# Fitting a minibinder to a bacterial dehydratase

The target was a putative pterin-4-alpha-carbinolamine dehydratase from bacteria: MPGRGKRAKAPAKAKAGKSTSGLTGWNKVSGRDAIAKTFVFPDFNQAFSFMGRVAMEAERLGHHPEWRNDYNRVEVTLTTHKVGRVTSRDIAFAKIIDQLAGLA

The starting design was a minibinder of 65 residues: QSIDEKIAAFLKKNKAIYKLLKKTKGIEMSKDMDRLFEKILNTDLEKSPKINRELYREYERIISQ

The predicted pose of the binder on its target:
């Protein structure tokens, strides 16, 4: 459901799926060795703030997601491009991203 | 804190986030938001309160669809 620009503070809503490597809400991507999760926020401002926090961690870690923002939604896909598969780096980053989503 | 100052502060904060996102590669935003942020990047936010109000109005229109 797209956001209406409301300024209510609420936790991000994540679309549930099968767990991978102890993660909640991250799904295997069909046809790829990658995991993905969609985060839904109350409004764009919270989604954008979340994206900024993820970007800072991506720079620090030297590991970057594939991601798309559509208003209050952020779709995040993780894989290790050098080897073309999900690695422990992706799993660790997914956990960090989940924590950052709770701060939104 | 005037309305114009609040708008400028809001636009400055989001401009900084946008620059960081563009630096980290791999992000795809809605076309409407990309166009808006490109306008924000090309605006002197300190000296353009009328333009800032127009940018903020566009922002609200996009997020309320």
């Amino acid at each position: 459901m797209p956001g209406r620009g409301k300024r209510a503070k609420a936790p991000a809503k994540a679309k549930a799926g099968k767990s991978t490597s102890g993660l909640t809400g991250w799904n295997k991507v069909s046809g790829r060795d990658a995991i993905a999760k969609t985060f839904v926020f109350p409004d764009f401002n919270q989604a954008f703030s979340f994206m900024g926090r993820v970007a800072m961690e991506a720079e620090r870690l030297g590991h970057h997601p594939e991601w798309r923002n559509d208003y209050n939604r952020v779709e995040v896909t993780l894989t290790t491009h050098k080897v073309g598969r999900v690695t422990s780096r992706d799993i660790a980053f997914a956990k960090i991203i989940d924590q950052l989503a709770g701060l939104a | 804190q005037s309305i114009d100052e609040k708008i400028a502060a809001f636009l400055k904060k989001n401009k900084a986030i946008y620059k960081l996102l563009k630096k980290t590669k791999g992000i795809e935003m809605s076309k409407d938001m990309d166009r808006l942020f490109e306008k924000i990047l090309n605006t002197d936010l300190e000296k353009s309160p009328k333009i800032n109000r127009e940018l903020y109005r566009e922002y609200e229109r996009i997020i309320s669809q």

The site on the target had two parts: a helical surface displaying F44, F48, M51 and A55, and a neighboring strand carrying W67 and N69. The binder's three helices supplied side chains to the helical surface, while its loop after helix 1 ran along the strand, making backbone hydrogen bonds.

All structures and effects described here were computed by a prediction model, not measured. Each step began from the running best and was compared with it.

## 1. I27F

With I27F, in the binder's loop, predicted affinity rose sharply. Phenylalanine lay against target M51 and W67, just as isoleucine had. The partners were the same, so the larger aromatic ring probably filled the space beside them more fully. Binder L20 lost touch with target M56, and I27F was carried forward.

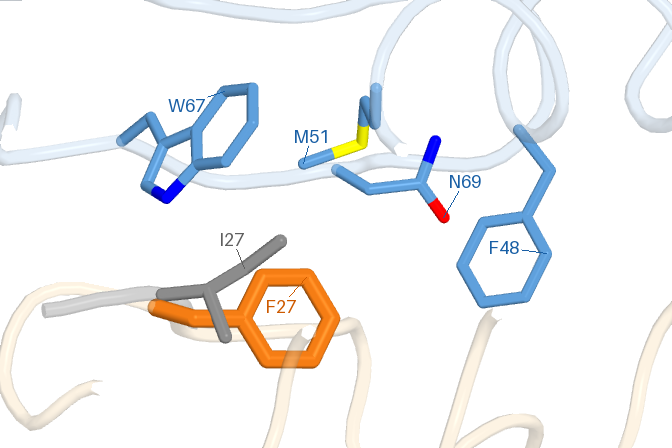
I27F near target F48, M51, W67 and N69, with the old side chain gray, the new one orange and target residues blue. These views use one predicted model apiece and draw its polar contacts as dashes; only those that persist from model to model count as bonds in the text.

## 2. M29G/Y59F

The pair M29G/Y59F ranked far lower and was dropped. Binder M29, in the loop, had rested on target F44 and F48, and Y59, in helix 3, on F44. The variant could not be placed reliably on the target. Glycine may have left a hole and loosened the loop, but this step could not separate that from the loss of the tyrosine hydroxyl.

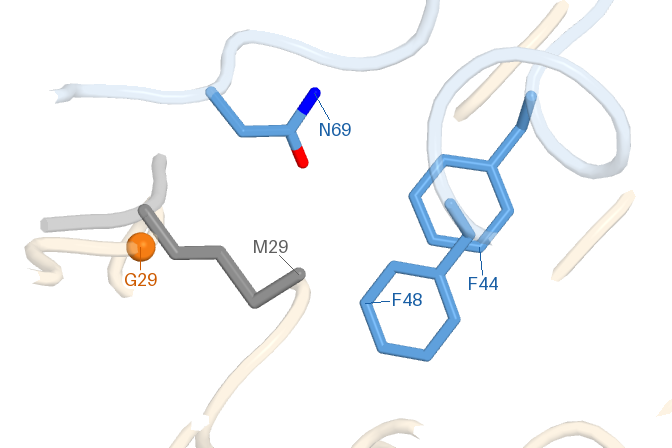
M29G, shown with target F44, F48 and N69.

## 3. L20A

L20A, in helix 1, lowered predicted affinity. Leucine had reached target A55, whereas alanine made no consistent contact. A lone methyl group was presumably too short to span the gap, and leucine stayed.

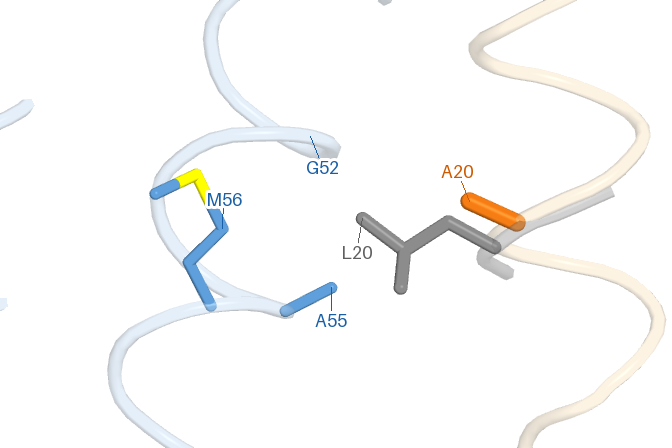
L20A opposite target G52, A55 and M56.

## 4. F27S

Back in the loop, F27S underperformed in silico by a wide margin. The ring that had met target M51 and W67 was gone, and no dependable binding arrangement emerged. Together with step 1, this suggested that the position needed hydrophobic bulk, which a small polar serine could not supply. The binder kept F27.

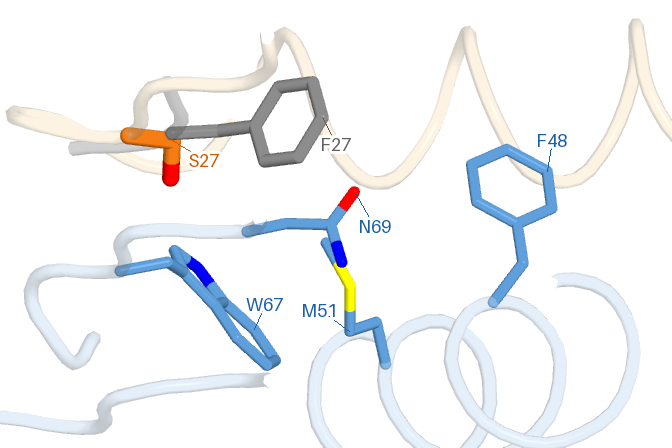
F27S beside target F48, M51, W67 and N69.

## 5. N14Y/G26Y

N14Y/G26Y ranked higher and became the running best. In helix 1, asparagine 14 had touched only target F48; tyrosine kept that contact, reached F44 and hydrogen-bonded to N45. In the loop, tyrosine 26 preserved glycine's backbone hydrogen bond to target W67 and added packing against E66 and H81.

Elsewhere, binder T24 gained a hydrogen bond to target W67, binder I63 met target F44, and binder Y18 left target F48. Either tyrosine, or both, could have produced the gain.

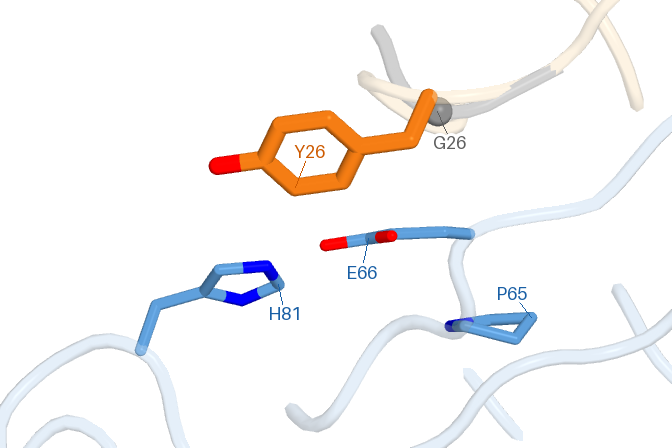
G26Y with target P65, E66 and H81.

## 6. I17F

Predicted affinity fell steeply with I17F, in helix 1. Isoleucine had leaned on target F48, and phenylalanine touched both F48 and G52. The contacts alone did not explain the fall, though the ring may have been too bulky to let the helices sit close. It was not kept.

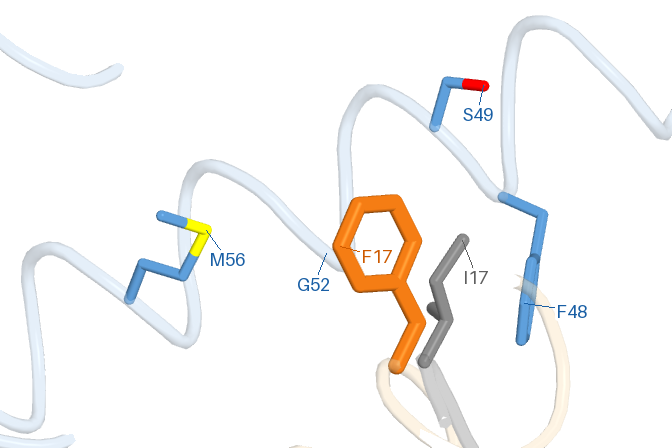
I17F facing target F48, S49, G52 and M56.

## 7. I63V

I63V, in helix 3, left predicted affinity about the same. Valine contacted target F44 as isoleucine had, so the extra methyl group seemed to matter little. The running best retained I63.

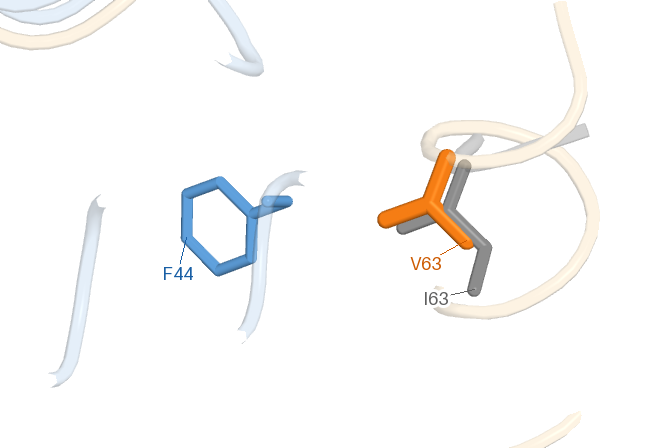
I63V next to target F44.

## 8. I17L

The substitution I17L ranked lower. Leucine still met target F48, but the surrounding packing shifted. Binder Y14, Y18 and L20 gained packing against target N45, F48 and G52, respectively, while binder T24 and I63 lost target H64 and F44. Moving the side chain's branch point may have reseated helix 1 less favorably, and isoleucine remained.

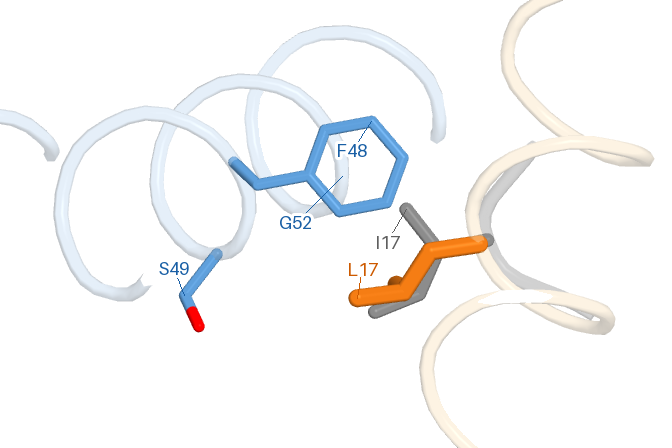
I17L with target F48, S49 and G52.

## 9. Y14I

Y14I decreased predicted affinity and was set aside. Isoleucine held on to target F48 but gave up tyrosine's contact with F44 and its hydrogen bond to N45. Hydrophobicity alone was apparently no substitute for a long ring tipped with a hydroxyl.

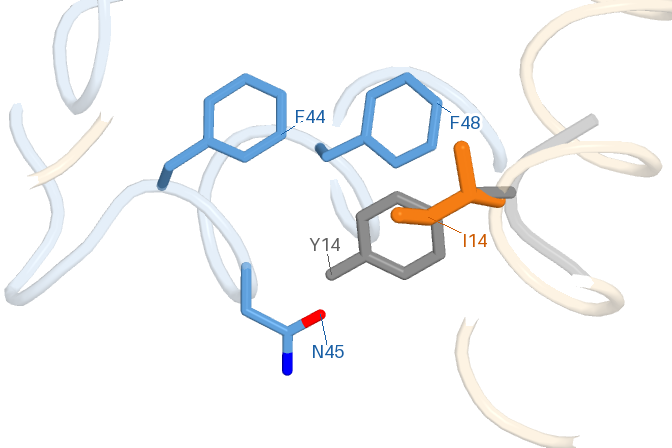
Y14I near target F44, N45 and F48.

## 10. F37W

In helix 2, F37W made predicted affinity much lower. Phenylalanine had touched target F44 and F48; tryptophan touched only F48, although binder T24 picked up target A55. The indole was plausibly too large for this space, and the substitution was discarded.

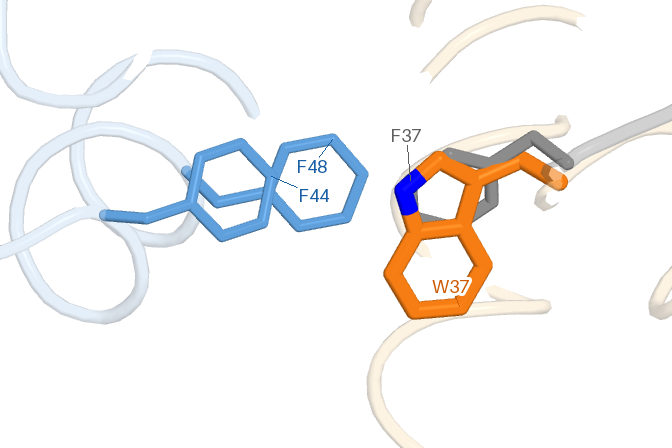
F37W beside target F44 and F48.

## 11. F37L

At the same position, F37L outperformed the running best in silico and replaced it. Leucine also kept only target F48, so losing F44 was unlikely to explain the tryptophan result. Binder T24 lost its hydrogen bond to target W67, and binder E28 its salt bridge to target R68. These losses offered no reason for a gain; perhaps the smaller side chain let the binder settle more comfortably.

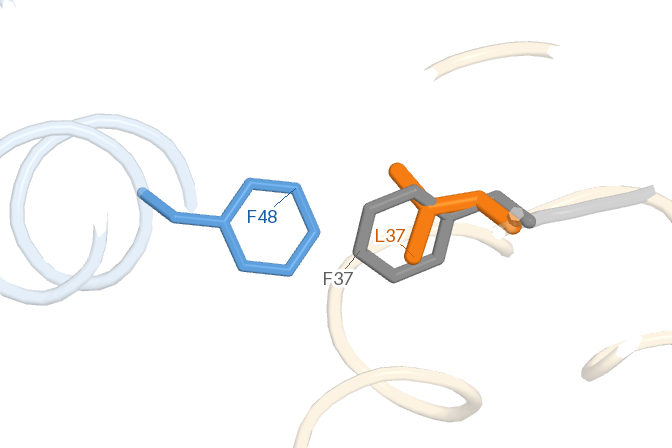
F37L and target F48, with the old binder laid onto the new pose.

## 12. I3V

With I3V, near the start of helix 1, predicted affinity was essentially unchanged. Neither side chain engaged the target consistently. A hydrogen bond from binder Q65 to target Y71 disappeared at no evident cost, and the running best stayed as it was.

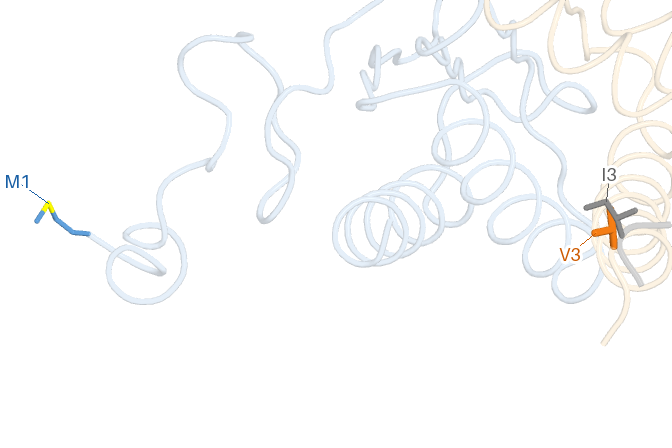
I3V, shown with target M1.

## 13. M29F

The loop substitution M29F underperformed in silico. Phenylalanine kept methionine's contacts with target F44, F48 and N69 and added M51, while binder E28 regained its salt bridge to target R68. However, binder S30 lost its backbone hydrogen bond to target N69, and binder I62 left target Y71. The rigid ring may have nudged the loop away from the strand. Methionine was retained.

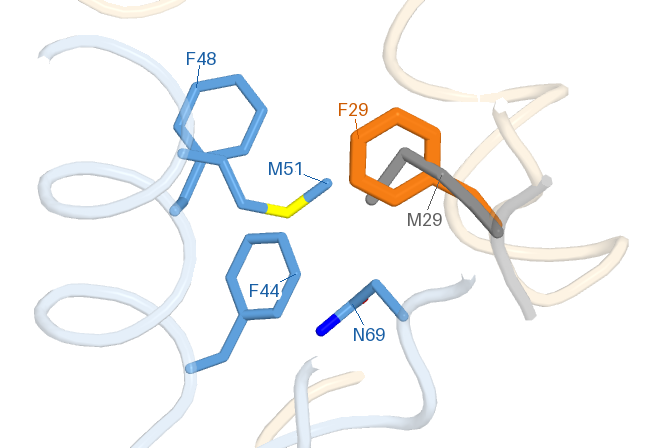
M29F among target F44, F48, M51 and N69.

## 14. K13W/I17V

K13W/I17V, both in helix 1, brought a large decrease in predicted affinity. Tryptophan settled against target S49, which lysine had only grazed, while valine kept target F48 but lost the G52 contact that isoleucine made in this background. The salt bridge from binder K23 to target E59 vanished, as did the hydrogen bond from binder Q65 to target Y71. Neither substitution could be singled out as the cause, and neither was kept.

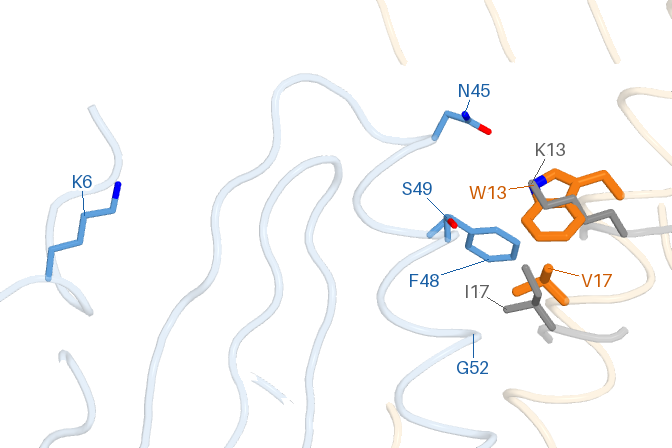
K13W/I17V with target K6, N45, F48, S49 and G52.

## 15. S30P

S30P, in the loop, increased predicted affinity and was carried forward. Serine had made a backbone hydrogen bond to target N69; proline instead nestled against N69, D70 and Y71. Binder F27 regained contact with target M51, while binder T24 lost target H64. The new packing, perhaps helped by a stiffer loop, apparently outweighed the missing hydrogen bond.

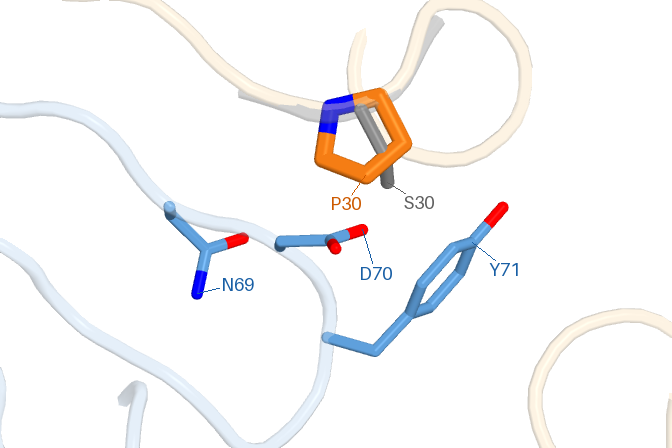
S30P alongside target N69, D70 and Y71.

## 16. Y14L/I17V

Y14L/I17V ranked lower and was not adopted. Leucine 14 touched target F48 but lost F44 and the hydrogen bond to N45, echoing step 9. Valine 17 kept isoleucine's contacts with target F48 and G52, and binder K23 lost its salt bridge to target E59. Removing the tyrosine probably contributed, though valine's share remained unknown.

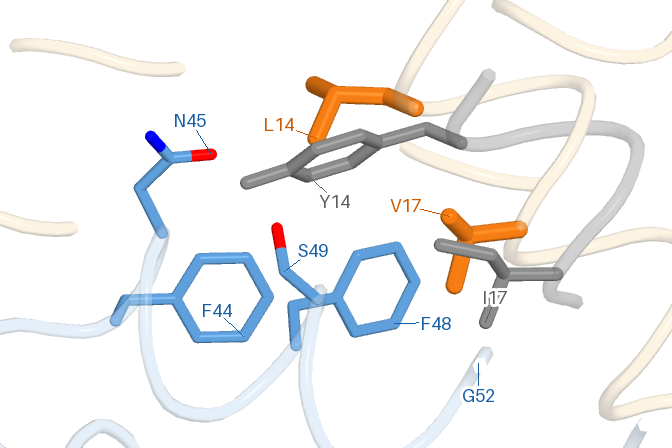
Y14L/I17V near target F44, N45, F48, S49 and G52.

## 17. M29N

With M29N, predicted affinity fell a long way, and the binder kept M29. Methionine had lain against target F44, F48 and N69, whereas the asparagine variant's position on the target was uncertain. A short polar amide was probably a poor partner for those aromatic rings.

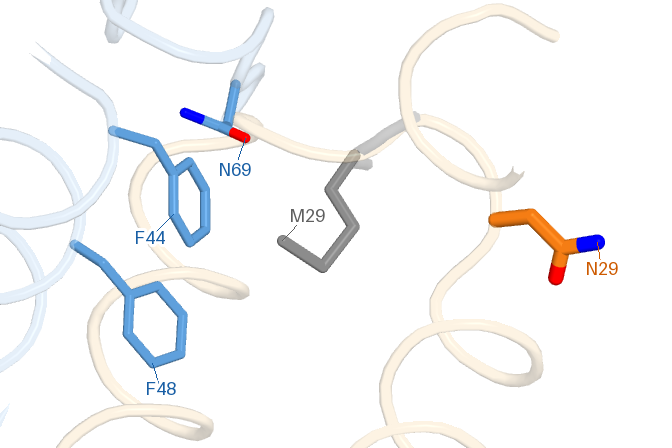
M29N with target F44, F48 and N69, the variant laid onto the earlier design's pose.

## The resulting design

The overall best came from step 15: QSIDEKIAAFLKKYKAIYKLLKKTKYFEMPKDMDRLLEKILNTDLEKSPKINRELYREYERIISQ

It carried N14Y/G26Y/I27F/S30P/F37L and ranked far higher than the starting design, and its interface was predicted with confidence.

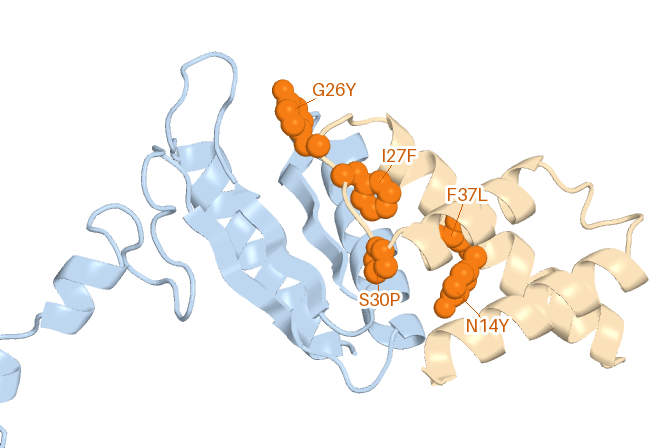
The whole final complex, with the target pale blue, the binder pale orange and side chains that differ from the start as orange spheres.

## What this target wanted from a binder

The predictions favored a binder loop that paired with the target's strand: the backbones of Y26 and E28 bonded to target W67, and E28 also to target N69. Within that loop, they favored an aromatic ring at 27 against target M51 and W67, a flexible hydrophobic methionine at 29 over target F44 and F48, and proline at 30.

In the binder's helices, they favored a snug fit around target F48: tyrosine at 14, which also reached target F44 and N45, isoleucine at 17 and leucine at 37. Leucine at 20 extended the packing to target A55. Binder L21, M33, Y59 and I63 added hydrophobic contacts, and K23 paired with target E59, though of these only I63 was varied alone.

The changes to avoid, by these predictions, were small polar residues at binder positions 27 and 29, alanine at 20, aliphatic replacements at 14, leucine or phenylalanine at 17, phenylalanine at 29 and tryptophan at 37. Touching more of the target was no guarantee of higher predicted affinity; the shape of each side chain appeared to matter more.